Substitutions in an antibody Fv against a Streptomyces carrier domain-containing protein

The starting design is an antibody Fv set against a Streptomyces carrier domain-containing protein, of which the target sequence may be one domain.

Target: MKVSTQDQVAEVWRELLELDAVAVDQDFFELGGHSMLAVQVLYRLTEVTGVELALEDFFELGTIEEVAAELDRQRADRPAAELVFEGEL

Starting design: VH: EVQLQESGPSLVKPSQTLSLTCSVTGDSVTSSSWSWIRKFPGNKLEYMGYISRPGRTVYHPSLKSRISITRDTSKNQHYLQLSSVTTEDTATYYCANLVKGYWGEGTLVTVSA VL: DIVLTQSPATLSVTPGDSVSLSCRASQSLYFDLHWYQQKSHESPRLLIKYASILMSGIPSRFSGSGSGTDFTLSINSVETEDFGMYFCQQSYTRPLTFGGGTKLEIK

Modelled complex:
């Protein structure tokens, strides 16, 4: 079973913020985040999802669930050739 | 072109609630985050809080007990309410989109008996 | 909260002079420091983002440098329209904070 985008984002949050558990609706900065960690989060999210989210979009979204929804929206908008790249090719 | 315009009373009495409106044209209040900032006499700027694209609010901790930021999508406006004001709340209040760099003209609110 | 200390508080110069304004942070911001200009009776205008990135439409006589805790805004050959207040602002973490400002005034 594939891991959901929200689960992927949550794991990145837990790893980089060094937390055992996080609520999907808590603000990244309220959890101890800062802009340097945000850059690292975006790098990791590109690695695990194949979607490159802009830093400005990250700051406007701010939570696991909001970021996951935006990653899903951007993934759905990509050309079919790029979606094959994200597969096992 | 995006434009922001603050409106509301210029004089508020102590213990009352300060209520301001930001009218947005050229963009949607649901497409971005919208902030309130105030400038005190003596040029000190204070970030008050914002309402996010999905509608979640984030407030400065010192104001959390008395601030409310809301929006009305049908009017394309967002609002600031600050309760229990004192003379120390006298300031010029700005609405802004800090990500895109848009600021309103600001409105001076004086808190005085 | 992150405290931003600007110096000098006031800088009196003649048009044509070159000047540097200092902003010092109470902790490392990496490069997450921005510069605003505010002229009398105007809204703040963003000049420099992320320490050194000049915003579109801002004259090239403005530049920014620094990282960590020490940041500088430089104006090469001040023009009469440059007089006013200059603020630094950090967005490294919440709450967002501003410096106390430097007033650039005509000598």
């Amino acid at each position: 079973m594939k891991v959901s985008t929200q689960d992927q984002v949550a794991e990145v949050w837990r790893e980089l913020l060094e937390l055992d558990a996080v609520a999907v609706d808590q603000d990244f900065f309220e959890l101890g985040g800062h802009s340097m960690l945000a850059v690292q989060v975006l790098y990791r999210l590109t690695e695990v999802t194949g979607v490159e989210l802009a830093l400005e979009d990250f700051f406007e979204l701010g939570t696991i669930e909001e970021v996951a929804a935006e990653l899903d929206r951007q993934r759905a908008d990509r050309p079919a050739a790029e979606l094959v790249f994200e597969g096992e090719l | 072109e995006v434009q922001l315009q603050e409106s509301g009373p210029s004089l508020v009495k102590p213990s009352q609630t300060l209520s301001l409106t930001c009218s947005v044209t050229g963009d949607s209040v649901t497409s971005s985050s919208w902030s309130w900032i105030r400038k005190f006499p003596g040029n000190k700027l204070e970030y008050m809080g914002y309402i996010s694209r999905p509608g979640r609010t984030v407030y400065h901790p010192s104001l959390k007990s008395r601030i409310s930021i809301t929006r009305d999508t049908s009017k394309n406006q967002h609002y600031l309410q600050l309760s229990s004001v004192t003379t120390e709340d006298t300031a010029t209040y700005y609405c802004a989109n800090l990500v895109k760099g848009y600021w309103g003209e600001g409105t001076l609110v004086t808190v005085s008996a | 909260d992150i405290v931003l200390t600007q110096s000098p508080a006031t800088l009196s110069v003649t048009p044509g002079d070159s000047v540097s304004l200092s902003c010092r942070a109470s902790q490392s911001l990496y490069f997450d420091l921005h510069w605003y200009q505010q002229k009398s009776h105007e809204s703040p205008r963003l000049l420099i983002k992320y320490a050194s990135i000049l915003m579109s439409g801002i004259p090239s006589r403005f530049s920014g440098s620094g990282s960590g805790t020490d940041f500088t805004l430089s104006i090469n050959s001040v023009e009469t329209e440059d007089f006013g207040m200059y603020f630094c602002q950090q967005s490294y973490t919440r709450p967002l904070t501003f410096g106390g400002g430097t007033k650039l005034e005509i000598k």

All structures here are modeled, so every effect on binding is a prediction, not a measurement. Numbering is sequential along each chain. Binder residues are marked heavy or light, and unmarked residues belong to the target.

The heavy chain faces an acidic surface. In CDR-H2, heavy Arg53 forms salt bridges with Asp57 and Glu60, and heavy Arg56 with Asp27 and Glu66, while heavy Val99 rests against Glu56 and Glu60. The light chain covers Phe29 and the stretch from Gly33 to Met36, and light Lys49 pairs with Glu56.

1. Heavy R56Y with light Y50W — predicted effect: neutral for binding. Heavy Tyr56 gives up the salt bridges to Asp27 and Glu66 but hydrogen-bonds to Asp27 and the Leu61 backbone. Light Trp50 lies against Leu55 and Phe59, which the tyrosine only grazes. Gain and loss may cancel, and the starting design remains the running best.

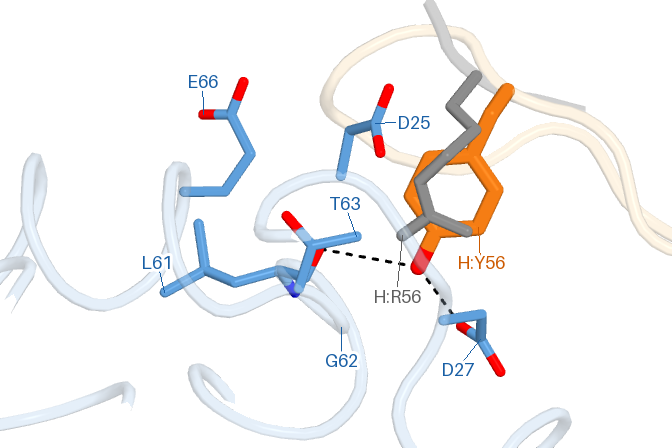
Heavy R56Y near target Asp27, Leu61, Thr63 and Glu66, with the old side chain gray, the new one orange and target residues blue. The close-ups each come from a single predicted structure, whose polar contacts are dashed; the text goes by what most predictions agree on, which may be fewer bonds.

2. From what the model says, heavy R53T with light R94F likely diminishes binding greatly. The variant cannot be placed reliably, so its contacts are unknown. Removing two positive charges, including the one bridging Asp57 and Glu60, plausibly suits this acidic surface poorly.

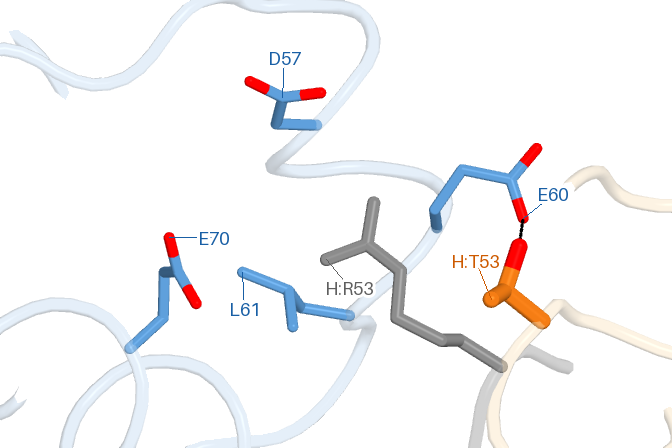
Heavy R53T near target Asp57, Glu60 and Glu70.

3. The predicted affinity of the light D32T, light R94K variant comes out ahead of the running best. In CDR-L3, light Arg94 touches only Phe29, whereas the lysine also forms a salt bridge with Asp27, lies against Phe59 and hydrogen-bonds to its backbone. Light Thr32 keeps contact with Ser35 without the aspartate's hydrogen bond, and heavy Ser33 and heavy Tyr50 gain bonds to Glu60. Better charge matching may explain the result. Both substitutions carry forward.

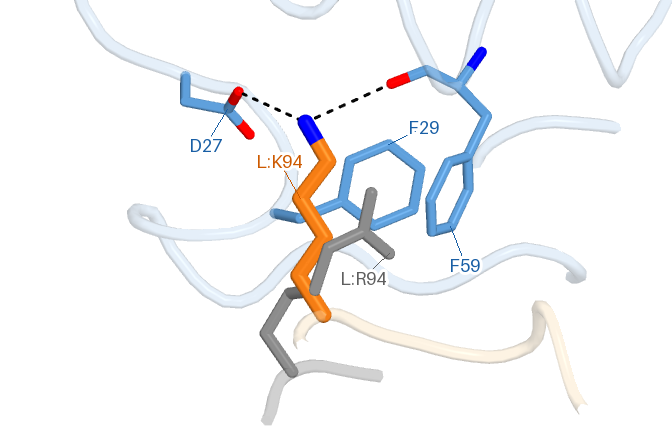
Light R94K near target Asp27, Phe29 and Phe59.

4. Light Y30F and light K94F together yield a much looser predicted binder, with no dependable placement. Light Tyr30 sits against Met36 in the running best, and phenylalanine could in principle do likewise. At light 94, however, a ring cannot supply the salt bridge to Asp27 or the side-chain bond to the Phe59 backbone.

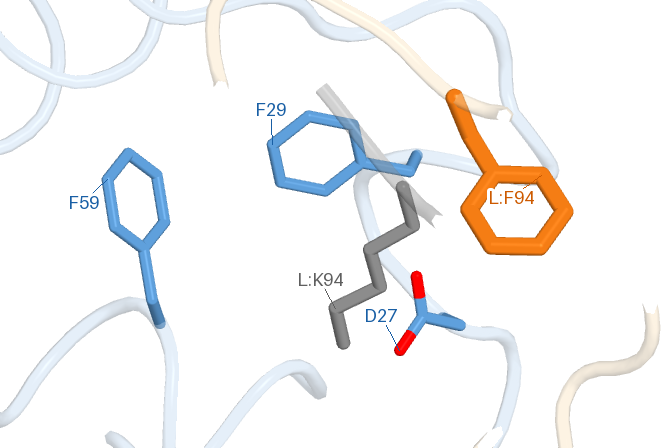
Light K94F near target Asp27, Phe29 and Phe59.

5. Carrying heavy L98Y and light Y92K, the modeled complex appears less stable than the running best. Heavy 98 only brushes Glu60 with either side chain. Light Lys92 keeps the backbone bonds to Ser35 but loses the tyrosine's hydrogen bond to His34 and its contact with Met36, suggesting that this patch prefers a ring.

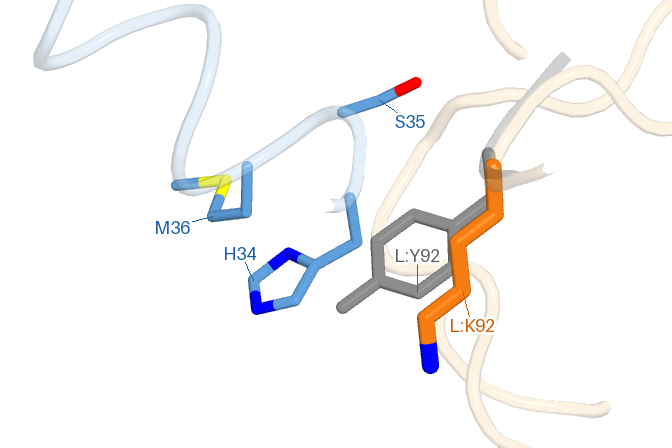
Light Y92K near target His34, Ser35 and Met36.

6. Heavy Y50F with light Y50I — predicted effect: strongly unfavorable for binding. No trustworthy arrangement emerges. In the running best, heavy Tyr50 hydrogen-bonds to the Glu60 backbone, and light Tyr50 to the side chain and backbone of Glu56. Neither replacement has a hydroxyl, which may account for the drop.

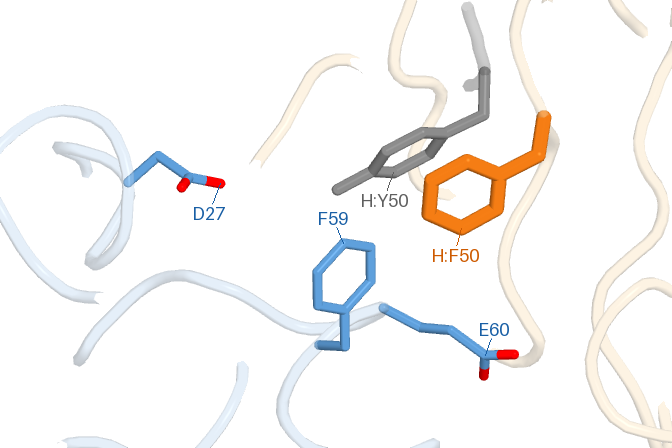
Heavy Y50F near target Phe59 and Glu60.

7. According to the model, heavy P54L with heavy R56I likely weakens binding. Heavy Leu54 adds contact with Glu65 and a backbone bond to Glu66. Heavy Ile56 merely leans on Glu66, losing the arginine's salt bridges and its bond to the Leu61 backbone. These losses probably outweigh the added contact.

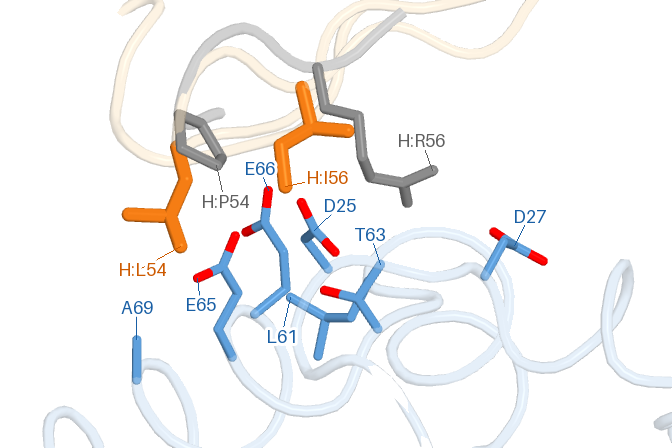
Heavy R56I and heavy P54L near target Asp27, Leu61, Glu65 and Glu66.

8. The computed affinity of the heavy V99N, light T93L variant comes out ahead. In CDR-H3, heavy Val99 offers the acidic helix only hydrocarbon, while the asparagine hydrogen-bonds to Asp57, Glu60 and the Glu56 backbone. Light Leu93 settles against His34, where the threonine makes little contact with anything. Either may contribute, and both join the running best.

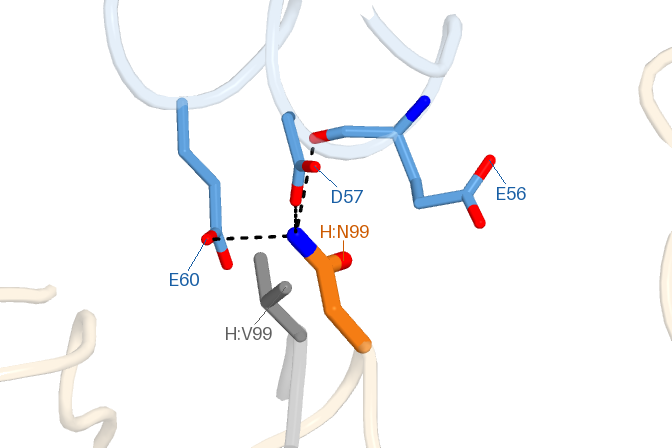
Heavy V99N near target Glu56, Asp57 and Glu60.

9. Heavy R56Y with light L96M yields a looser predicted binder. Light Met96 touches Phe59 as the leucine does. Heavy Tyr56 retains only contact with Glu66, without the bonds to Asp27 and Leu61 seen in design 1. This time nothing evidently compensates for the missing salt bridges.

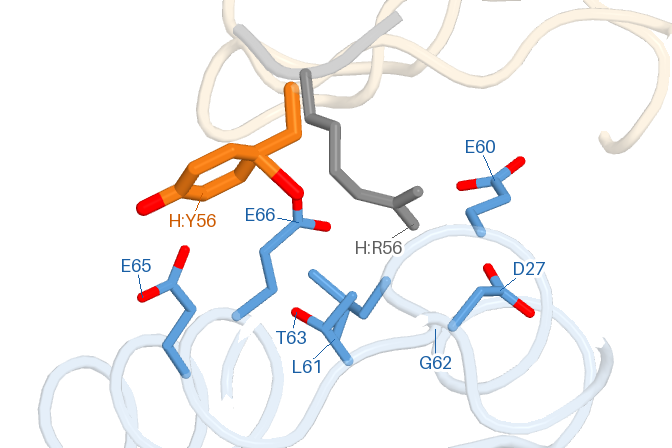
Heavy R56Y near target Asp27, Leu61, Thr63 and Glu66.

10. With heavy S52T and light Y50L, the modeled complex appears less stable. Heavy Thr52 preserves the serine's hydrogen bond to Glu66. Light Leu50, in CDR-L2, loses the bonds to Glu56 and scarcely reaches Leu55, making it the likelier cause. Heavy Ser33 also loses its bond to Glu60.

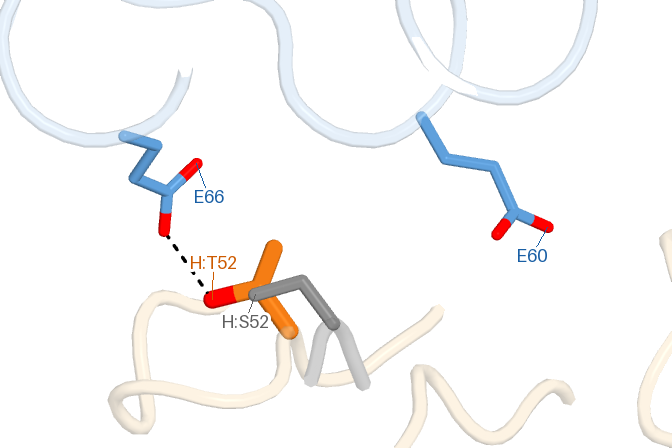
Heavy S52T near target Glu60 and Glu66.

11. Heavy S52R with light F31V — predicted effect: strongly unfavorable for binding. The model finds no convincing fit. Arginine may be too bulky where heavy Ser52 bonds to Glu66, despite its complementary charge. Valine may also be too short to replace light Phe31 against Met36, Val39 and Leu55.

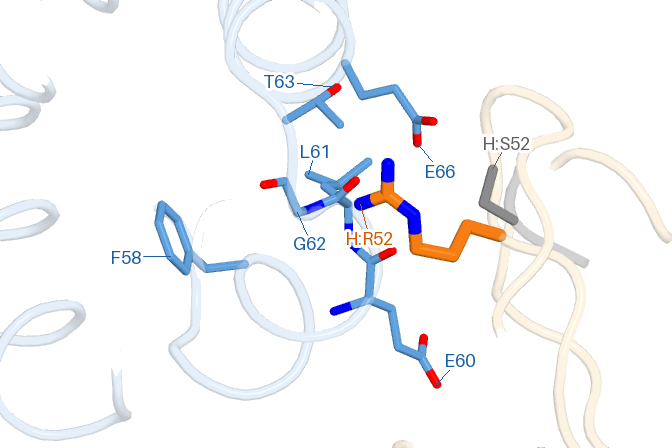
Heavy S52R, laid onto the earlier design's pose, near target Glu60, Leu61 and Glu66.

12. In the model, light Y30F with light S91G likely diminishes binding greatly. Light Phe30 still meets Met36, and light Gly91 keeps the backbone bond to Ser35, so the local contacts do not explain the drop. Farther away, heavy Tyr50 loses Glu60 and heavy Ser52 loses Glu66, while heavy Arg53 regains Asp57, hinting at a shifted fit.

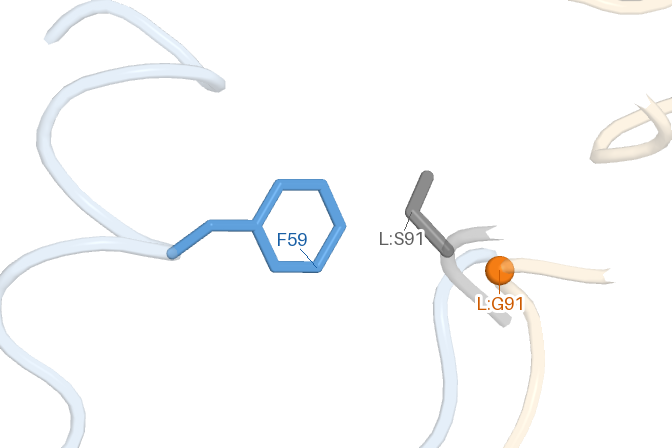
Light S91G near target Phe59.

13. Set against the running best, the predicted affinity of the heavy P54A, light Y92F variant comes out ahead. Heavy Ala54 touches Glu66 as the proline does. Light Phe92 loses the hydrogen bond to His34 but keeps the contacts with His34, Ser35 and Met36 and the backbone bonds to Ser35. The contacts offer no clear reason for the gain. Both substitutions carry forward.

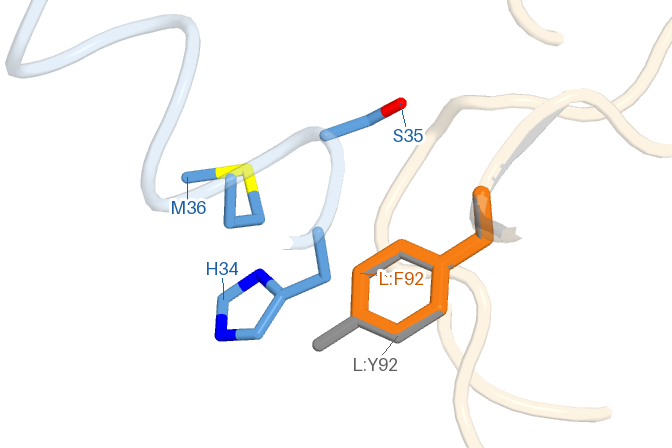
Light Y92F near target His34, Ser35 and Met36.

14. Heavy R56H and heavy N99R yield a much looser predicted binder. Heavy His56 hardly reaches Asp27 or Glu66, and the arginine's salt bridges disappear. Heavy Arg99 gains a salt bridge to Asp57 but loses the asparagine's bonds to Glu60 and the Glu56 backbone. A new charge pair apparently cannot replace these networks.

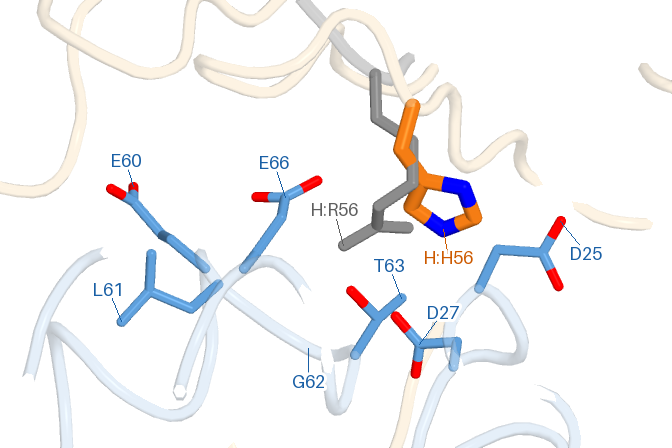
Heavy R56H near target Asp27, Thr63 and Glu66.

15. Carrying heavy R53S and light K94P, the modeled complex appears far less stable, and its arrangement is uncertain. In the running best, heavy Arg53 pairs with Glu70, though close to the like-charged Arg73, and light Lys94 pairs with Asp27. Both charges go, as in design 2, and proline may also distort CDR-L3.

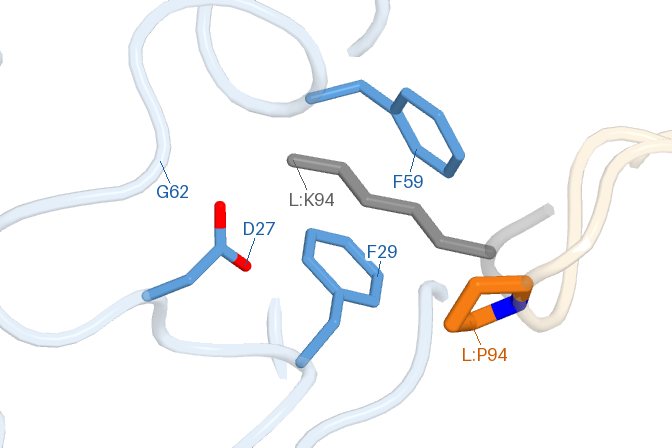
Light K94P, laid onto the earlier design's pose, near target Asp27, Phe29 and Phe59.

16. Heavy S33A with light F92Y — predicted effect: neutral for binding. Heavy Ala33 still touches Glu60 but loses the hydrogen bond, while light Tyr92 restores the bond to His34. The changes may offset each other, or both hydroxyls may matter little. The running best stands.

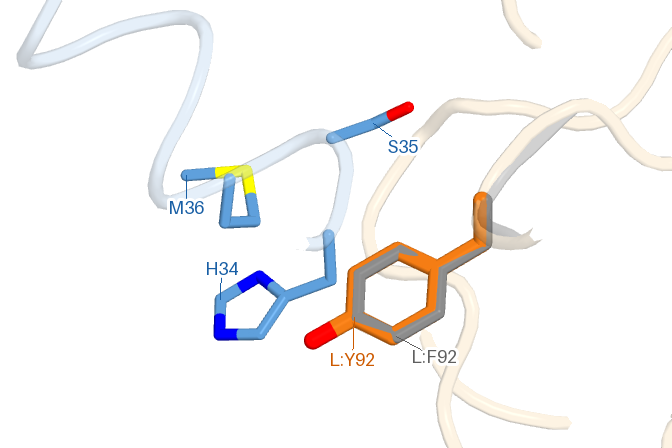
Light F92Y near target His34, Ser35 and Met36.

17. From what the model says, heavy N99V with light K94R likely diminishes binding. Light Arg94 here retains the Asp27 salt bridge and the bond to the Phe59 backbone. Heavy Val99 loses the asparagine's hydrogen bonds along the acidic helix, so it is the more probable cause.

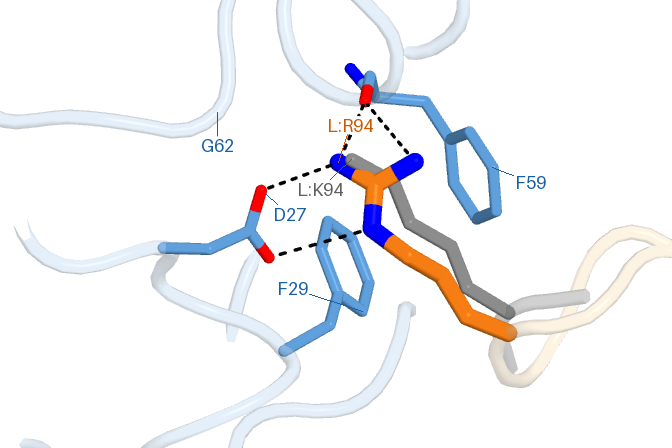
Light K94R near target Asp27, Phe29 and Phe59.

The overall best is design 13, predicted to bind far better than the start, with a confidently modeled interface. It carries heavy P54A and V99N, and light D32T, Y92F, T93L and R94K.

Final design: VH: EVQLQESGPSLVKPSQTLSLTCSVTGDSVTSSSWSWIRKFPGNKLEYMGYISRAGRTVYHPSLKSRISITRDTSKNQHYLQLSSVTTEDTATYYCANLNKGYWGEGTLVTVSA VL: DIVLTQSPATLSVTPGDSVSLSCRASQSLYFTLHWYQQKSHESPRLLIKYASILMSGIPSRFSGSGSGTDFTLSINSVETEDFGMYFCQQSFLKPLTFGGGTKLEIK

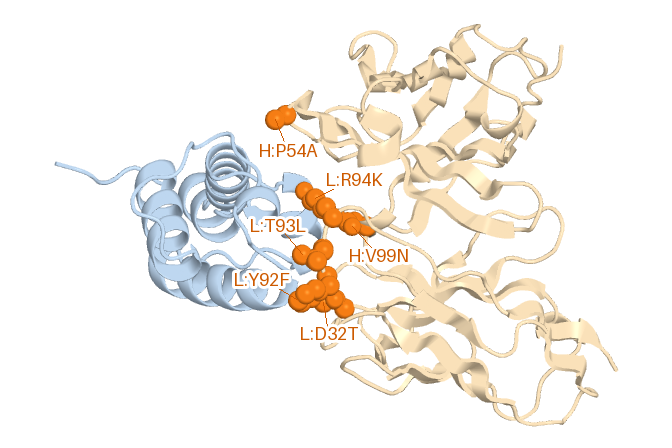
The whole final complex, with the target pale blue, the binder pale orange and side chains that differ from the start as orange spheres.

Because the substitutions come in pairs, preferences at single positions are inferences. On the target's acidic face, the predictions favor arginine at heavy 56 between Asp27 and Glu66, arginine at heavy 53 near Glu70, and a positive charge at light 94, preferably lysine, beside Asp27 and Phe59. They also favor neutral hydrogen-bond donors: asparagine at heavy 99 for Glu56, Asp57 and Glu60, tyrosine at heavy 50 for Glu60, and a small serine at heavy 52 for Glu66.

Over His34, Ser35, Met36 and Leu55, the predictions favor rings at light 31, 50 and 92, with the CDR-L3 backbone bonded to Ser35, and threonine at light 32 and leucine at light 93 alongside. They argue against removing the positive charges, using aliphatic side chains at light 50, or adding charge at heavy 52, heavy 99 or light 92. Light Tyr30 is best kept, since both designs with phenylalanine there are predicted to bind far more weakly.